Designing a minibinder against a Pseudomonas DUF1493 family protein

The chosen site on this Pseudomonas DUF1493 family protein posed a problem of charge and shape. Its helices carried many acidic side chains, interspersed with histidines and nonpolar residues, and a binder had to make up for the water it displaced from them. All structures and binding effects described here came from prediction, with no laboratory measurement.

Target sequence: MKLAADLPDNPTLRELVQLLHEEIGLPEHKTVSLKTSINLDLGCNGSDALHLMEVLEEHFGLDLADYDAYRYFQPAGNDPHFKRDAKGRGNKVPLTIGMLYAAINSGQWDTHTLEG

Starting binder sequence: SEERVAELEKHIGRFLRSKRLFLKLLRKDLAAGGGAGREQARARIARFRRRSVRHLAEIRAAIERVERALQ

Backbone model:
Amino acid sequence: MKLAADLPDNPTLRELVQLLHEEIGLPEHKTVSLKTSINLDLGCNGSDALHLMEVLEEHFGLDLADYDAYRYFQPAGNDPHFKRDAKGRGNKVPLTIGMLYAAINSGQWDTHTLEG
Amino acid sequence: SEERVAELEKHIGRFLRSKRLFLKLLRKDLAAGGGAGREQARARIARFRRRSVRHLAEIRAAIERVERALQ
């Protein structure tokens, strides 16, 4: 795994990158940066995404009240409410490592602020 | 198949990581003391309680998928 030179070198980012590697795997020969999207570039979805966000919430004390998983990820496969429904099937907004880093630093998910 | 066993291993691993983080952070909340520490501990217990139900259901479902593959 290679990190772009523009990544801040601090404990918070190192912990985030480590958790991303543990939960979804980071490509061995690709460079990742704050602009890398975990959903679109790295393919995180389904139960992987659900578990990742729970781990981030616990580890960093992140307030996810404004977080809407359907905005970024396909739904978990066993949700009976969403079996054949179209909800969550449209184009997904990129969720970048930079957005995760910013949310962690502020302590909360604020969709409008993170998406710019 | 090996794919179903790998999926089962994945769900078990997720639960074990959840348990490890829960215990580590709960101890930290309680060691901090005061009202804030206790309130964080209560919230963490409530989350773990709810999430454990889901993790165990996912493990059970993955076990069932392996069992069906055995015929």

The 71-residue binder faced the site with two helices. Each variant carried one swap and was compared with its parent, the best design up to that point.

Lys10Tyr replaced a lysine on the binder's first helix that formed a salt bridge with target Asp48. The predicted outcome was a loss of affinity. The variant could not be placed reliably, perhaps because neutral tyrosine could not sustain the charge pairing.

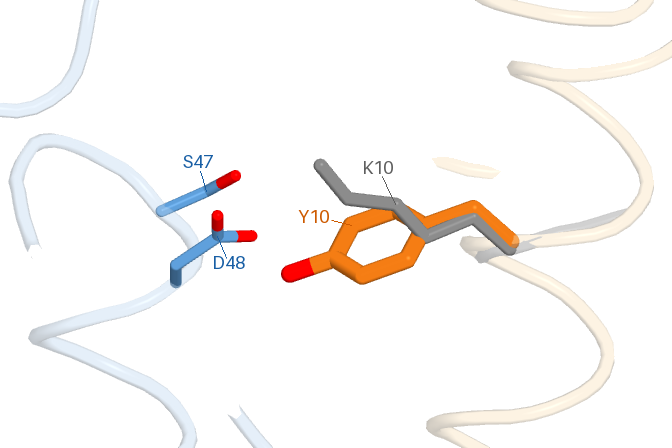
Lys10Tyr, laid onto the parent's pose near target Ser47 and Asp48, with the old side chain gray, the new one orange and target residues blue. Only one of the repeated predictions is pictured each time, with dashes for its possible hydrogen bonds; the discussion ignores those that don't recur across predictions.

Arg49Glu reversed the charge of a second-helix residue that had no steady contact with the target. The swap left predicted affinity about the same, and the parent was retained. Glutamate made no steady contact either, which probably explained the tolerance.

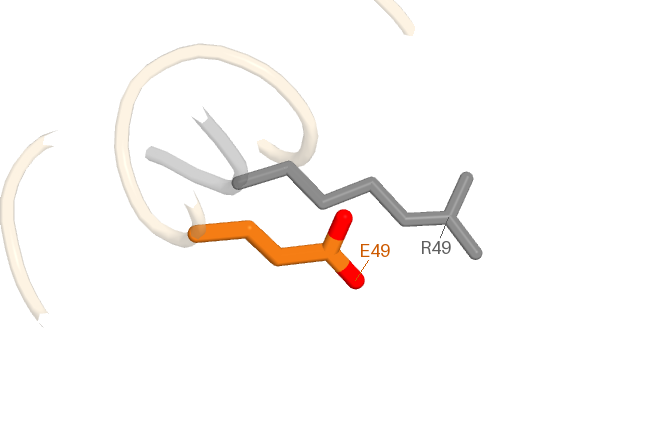
Arg49Glu, with no target residue near enough to draw.

Arg51Lys changed a second-helix arginine that lay against target Glu54 and formed salt bridges with Glu54, Glu57 and Glu58. Predicted affinity was compromised, and no dependable pose emerged. Lysine kept the charge, but its compact amino group probably could not span the carboxylates as arginine's broad guanidinium had.

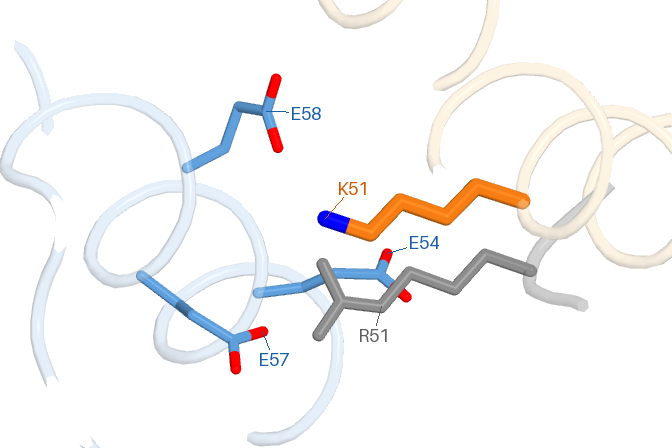
Arg51Lys beside target Glu54, Glu57 and Glu58.

Arg54Gln, a turn further along, replaced an arginine that rested on target Leu50 and paired with target Glu54. In silico, affinity declined relative to the parent. The binding pose was uncertain, but a shorter, neutral side chain would have given up both reach and the salt bridge.

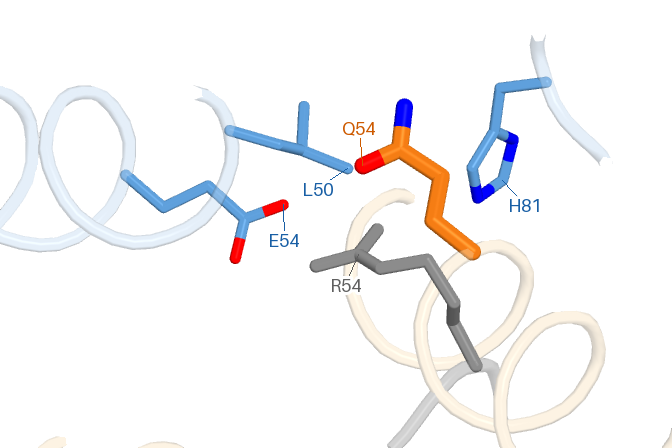
Arg54Gln with target Leu50, Glu54 and His81.

Arg14Gln changed a first-helix arginine that hydrogen-bonded to target Ser47, lay against Asp48 and His51, and formed a salt bridge with Asp48. The binder's predicted hold was far stronger, and this variant became the parent. Gln14 hydrogen-bonded to Asp48 and stayed against His51, while binder Arg17 gained a close contact with target Glu23. The contacts did not fully explain so large a gain, though the smaller side chain may have let the helix seat better.

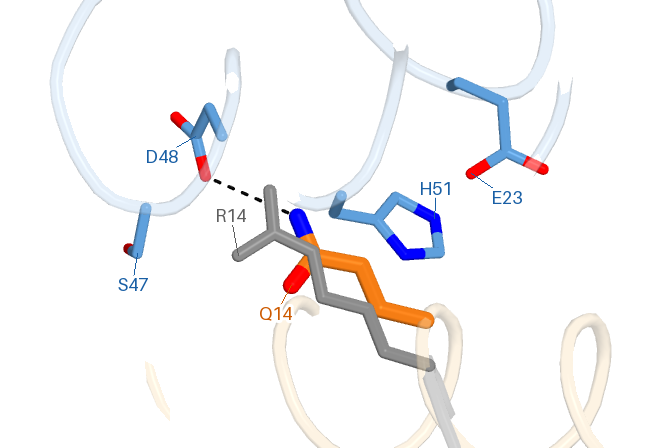
Arg14Gln among target Glu23, Ser47, Asp48 and His51.

Leu21Ala trimmed a first-helix leucine that, in the new parent, leaned on target Glu58 and His59. The variant was a far weaker predicted hit and had no trustworthy pose. A methyl group was probably too short to reach those residues.

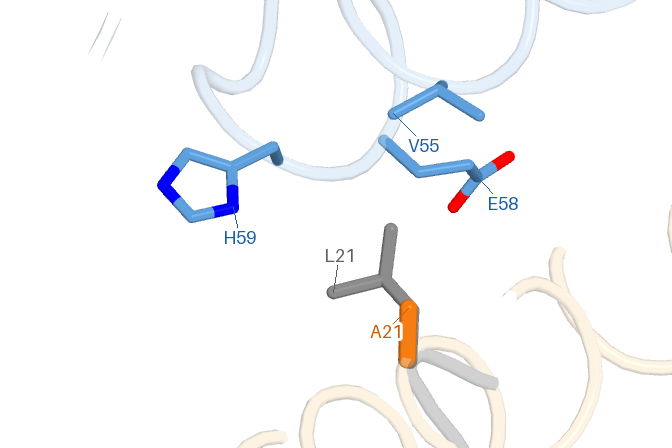
Leu21Ala, laid onto the parent's pose near target Val55, Glu58 and His59.

Leu21Ile exchanged the same leucine, seated against target Glu58 and His59, for its isomer. The prediction was a large loss of affinity, again without a reliable pose. With size and hydrophobicity preserved, the likely cause was isoleucine's branch next to the backbone, which alters its shape and restricts it in a helix.

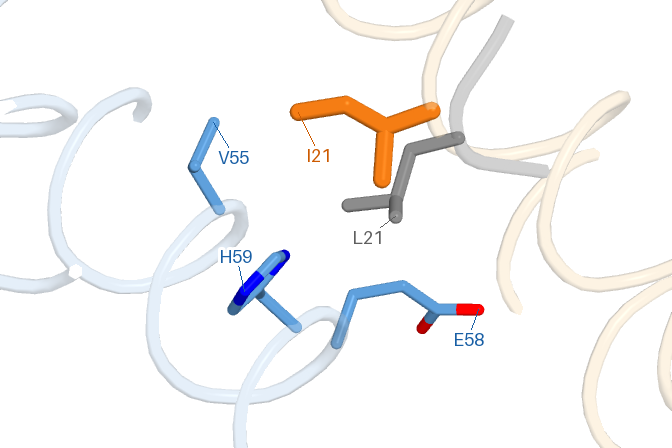
Leu21Ile near target Val55, Glu58 and His59.

Leu21Arg put a long, charged side chain where leucine had met target Glu58 and His59. This raised predicted affinity, and the variant became the parent, carrying Gln14 with it. Arg21 kept those contacts and added a salt bridge to target Glu23. Its flexible hydrocarbon stem apparently stood in for leucine while its tip reached a new partner.

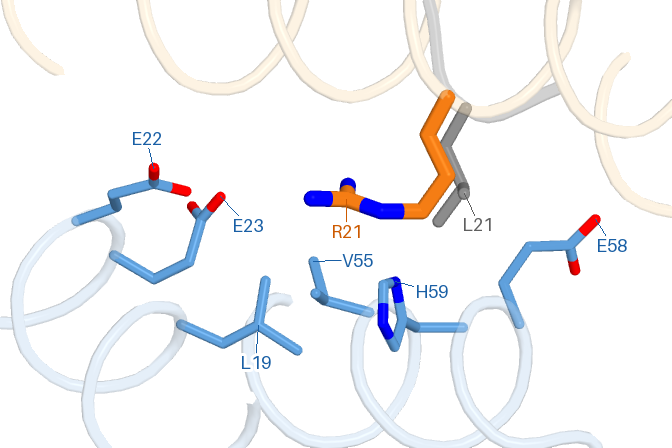
Leu21Arg with target Leu19, Glu22, Glu23, Val55, Glu58 and His59.

Glu58Tyr changed the binder's own Glu58, a second-helix residue that only grazed target Ser47. Predicted affinity was severely compromised. Tyr58 lay against target Ser47, Asp79, Pro80 and His81 and hydrogen-bonded to Asp79. Binder Arg54 also reached target His81, but binder Arg21 lost target His59. The ring may have shifted the binder, enlarging one edge of the interface at the other's expense.

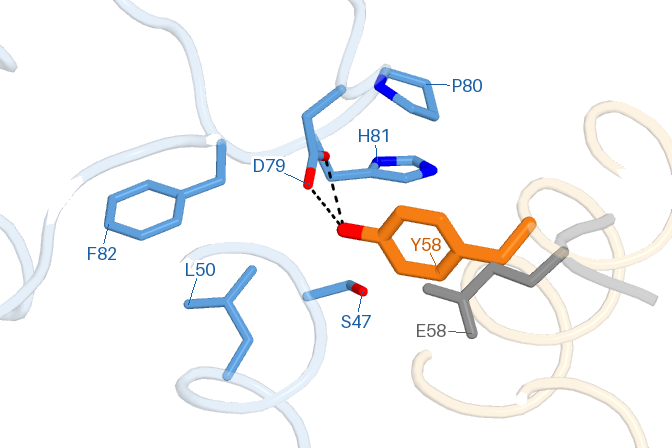
Binder Glu58Tyr with target Ser47, Leu50, Asp79, Pro80, His81 and Phe82.

Arg54Lys kept the positive charge where arginine had touched target Leu50 and paired with Glu54. Computed affinity fell below the parent's. Lys54 preserved the salt bridge but lost Leu50, suggesting that arginine's size mattered alongside its charge.

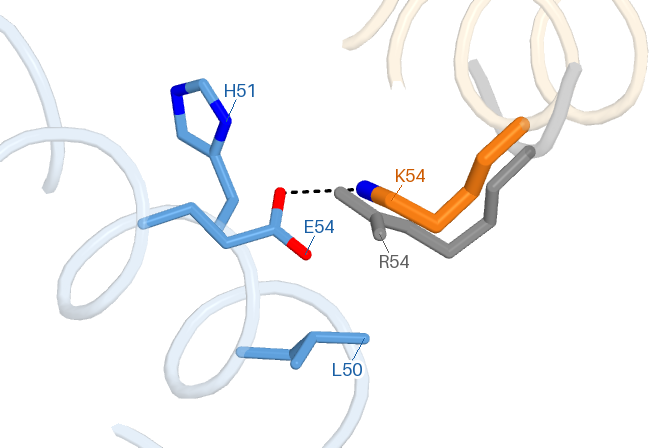
Arg54Lys beside target Leu50, His51 and Glu54.

Arg21Val replaced the arginine that bridged to target Glu23 and lay along Glu58 and His59. The modelled hold on the target was far weaker, and the pose was unresolved. Valine could not form the salt bridge, and it probably combined short reach with the same awkward branching as isoleucine.

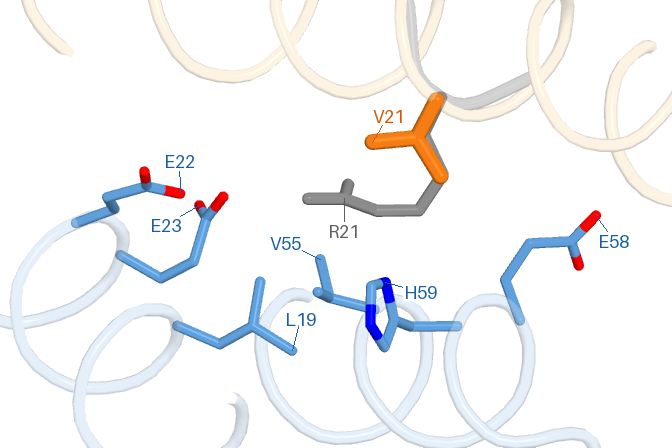
Arg21Val, laid onto the parent's pose near target Leu19, Glu22, Glu23, Val55, Glu58 and His59.

Gln14Phe replaced the glutamine that hydrogen-bonded to target Asp48 and touched His51. This binder was a far weaker predicted hit than its parent. Phe14 touched both residues but made no hydrogen bond, so it may have shielded the carboxylate from water without compensation. Both arginine and phenylalanine had fared far worse than glutamine, consistent with a preference for a modest, polar side chain.

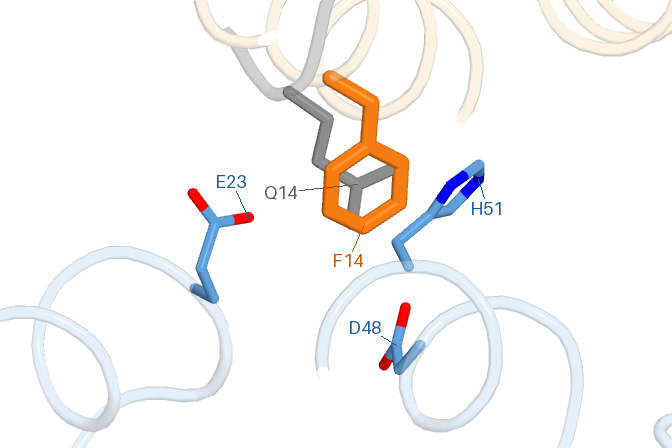
Gln14Phe with target Glu23, Asp48 and His51.

Arg21Phe put a ring in place of the arginine contacting target Glu23, Glu58 and His59. A large loss of affinity was predicted, and the variant had no credible placement. Phenylalanine lacked the charge, but leucine had been workable without one, so the ring's rigid bulk probably also contributed.

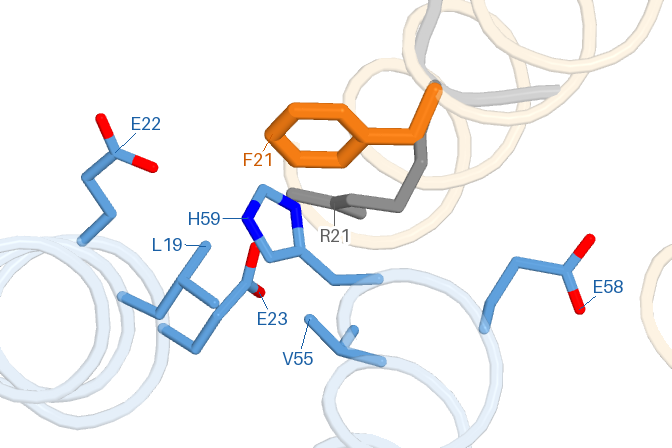
Arg21Phe, laid onto the parent's pose near target Leu19, Glu22, Glu23, Val55, Glu58 and His59.

Arg54Phe offered an aromatic side chain where arginine had met target Leu50 and Glu54. It sharply lowered predicted affinity and left the pose in doubt. A ring might have suited the leucine but could not pair with the glutamate. Together with the glutamine and lysine results, this suggested that the position needed both contacts.

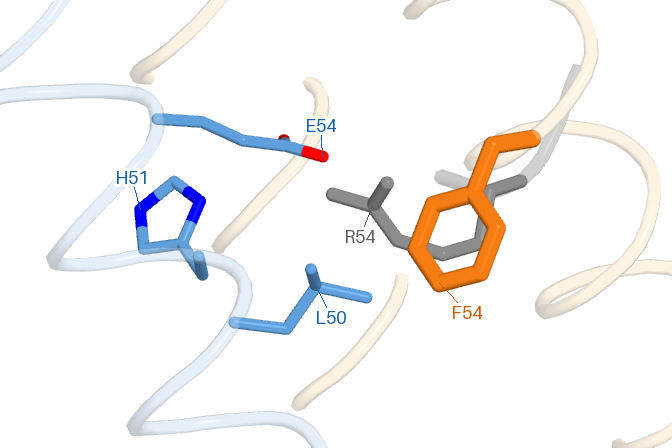
Arg54Phe near target Leu50, His51 and Glu54.

Arg44Gly removed a second-helix side chain that formed a salt bridge with target Glu58. Predicted affinity was badly compromised. Gly44 made no lasting contact, and binder Arg21 came away from target Glu58 and His59. The missing salt bridge and glycine's tendency to loosen helices could both have disturbed this end of the interface.

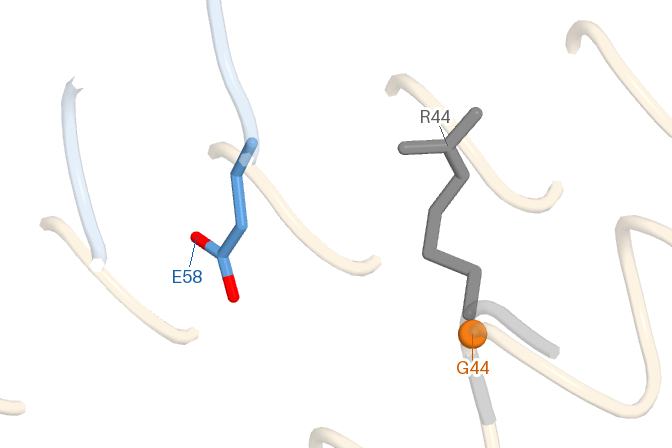
Arg44Gly beside target Glu58.

Leu25Trp enlarged a first-helix residue that rested against target Glu58. In silico, affinity dropped far below the parent's. Trp25 lay against target His59 instead, and binder Arg21 gained a salt bridge to target Glu22, but binder Arg47 lost its bridge to target Glu58. The indole was probably too bulky to preserve the arrangement around that glutamate.

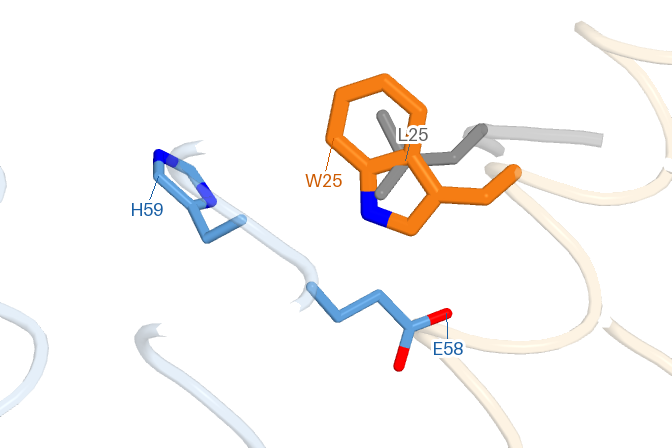
Leu25Trp with target Glu58 and His59.

The best design overall carried Arg14Gln and Leu21Arg. It was predicted to bind far better than the starting binder, and its interface was modelled with confidence.

Final binder sequence: SEERVAELEKHIGQFLRSKRRFLKLLRKDLAAGGGAGREQARARIARFRRRSVRHLAEIRAAIERVERALQ

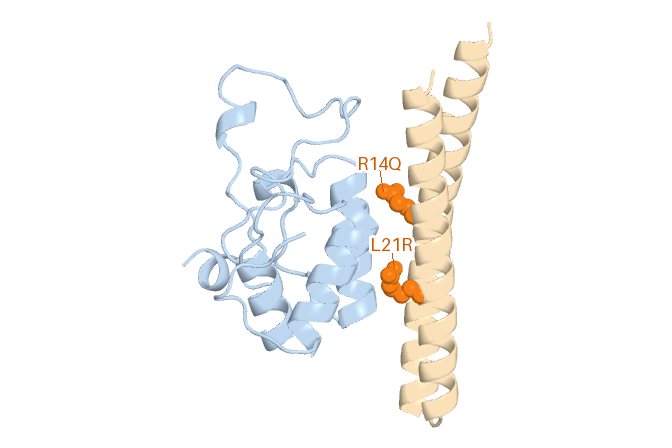
The final complex, with the target pale blue, the binder pale orange and the side chains that differ from the start as orange spheres.

For this target, the predictions favored positive side chains with the reach and shape to meet particular carboxylates. On the binder's second helix, Arg44, Arg47 and Arg51 converged on target Glu58, Arg51 also served Glu54 and Glu57, and Arg54 joined Glu54 to Leu50. Lysine fell short at both 51 and 54. On the first helix, binder Lys10 paired with target Asp48, and Arg17 and Arg21 paired with Glu23. Position 21 favored a long, flexible chain that could also lie along target Glu58 and His59. Position 14 favored neutral glutamine against target Asp48 and His51, even at the cost of a salt bridge, and leucine suited position 25. Binder Arg17, Arg47 and His55, which touched target His51, were never varied, so their importance rested on contacts alone.

The predictions argued against alanine or beta-branched residues at binder position 21, glycine at 44, and the aromatic swaps tried at 10, 14, 21, 25, 54 and 58. Charge reversal was tolerated at 49, which had no steady target contact. New contacts were favored when existing ones survived, as with Arg21, and disfavored when the arrangement around target Glu58 and His59 was disturbed.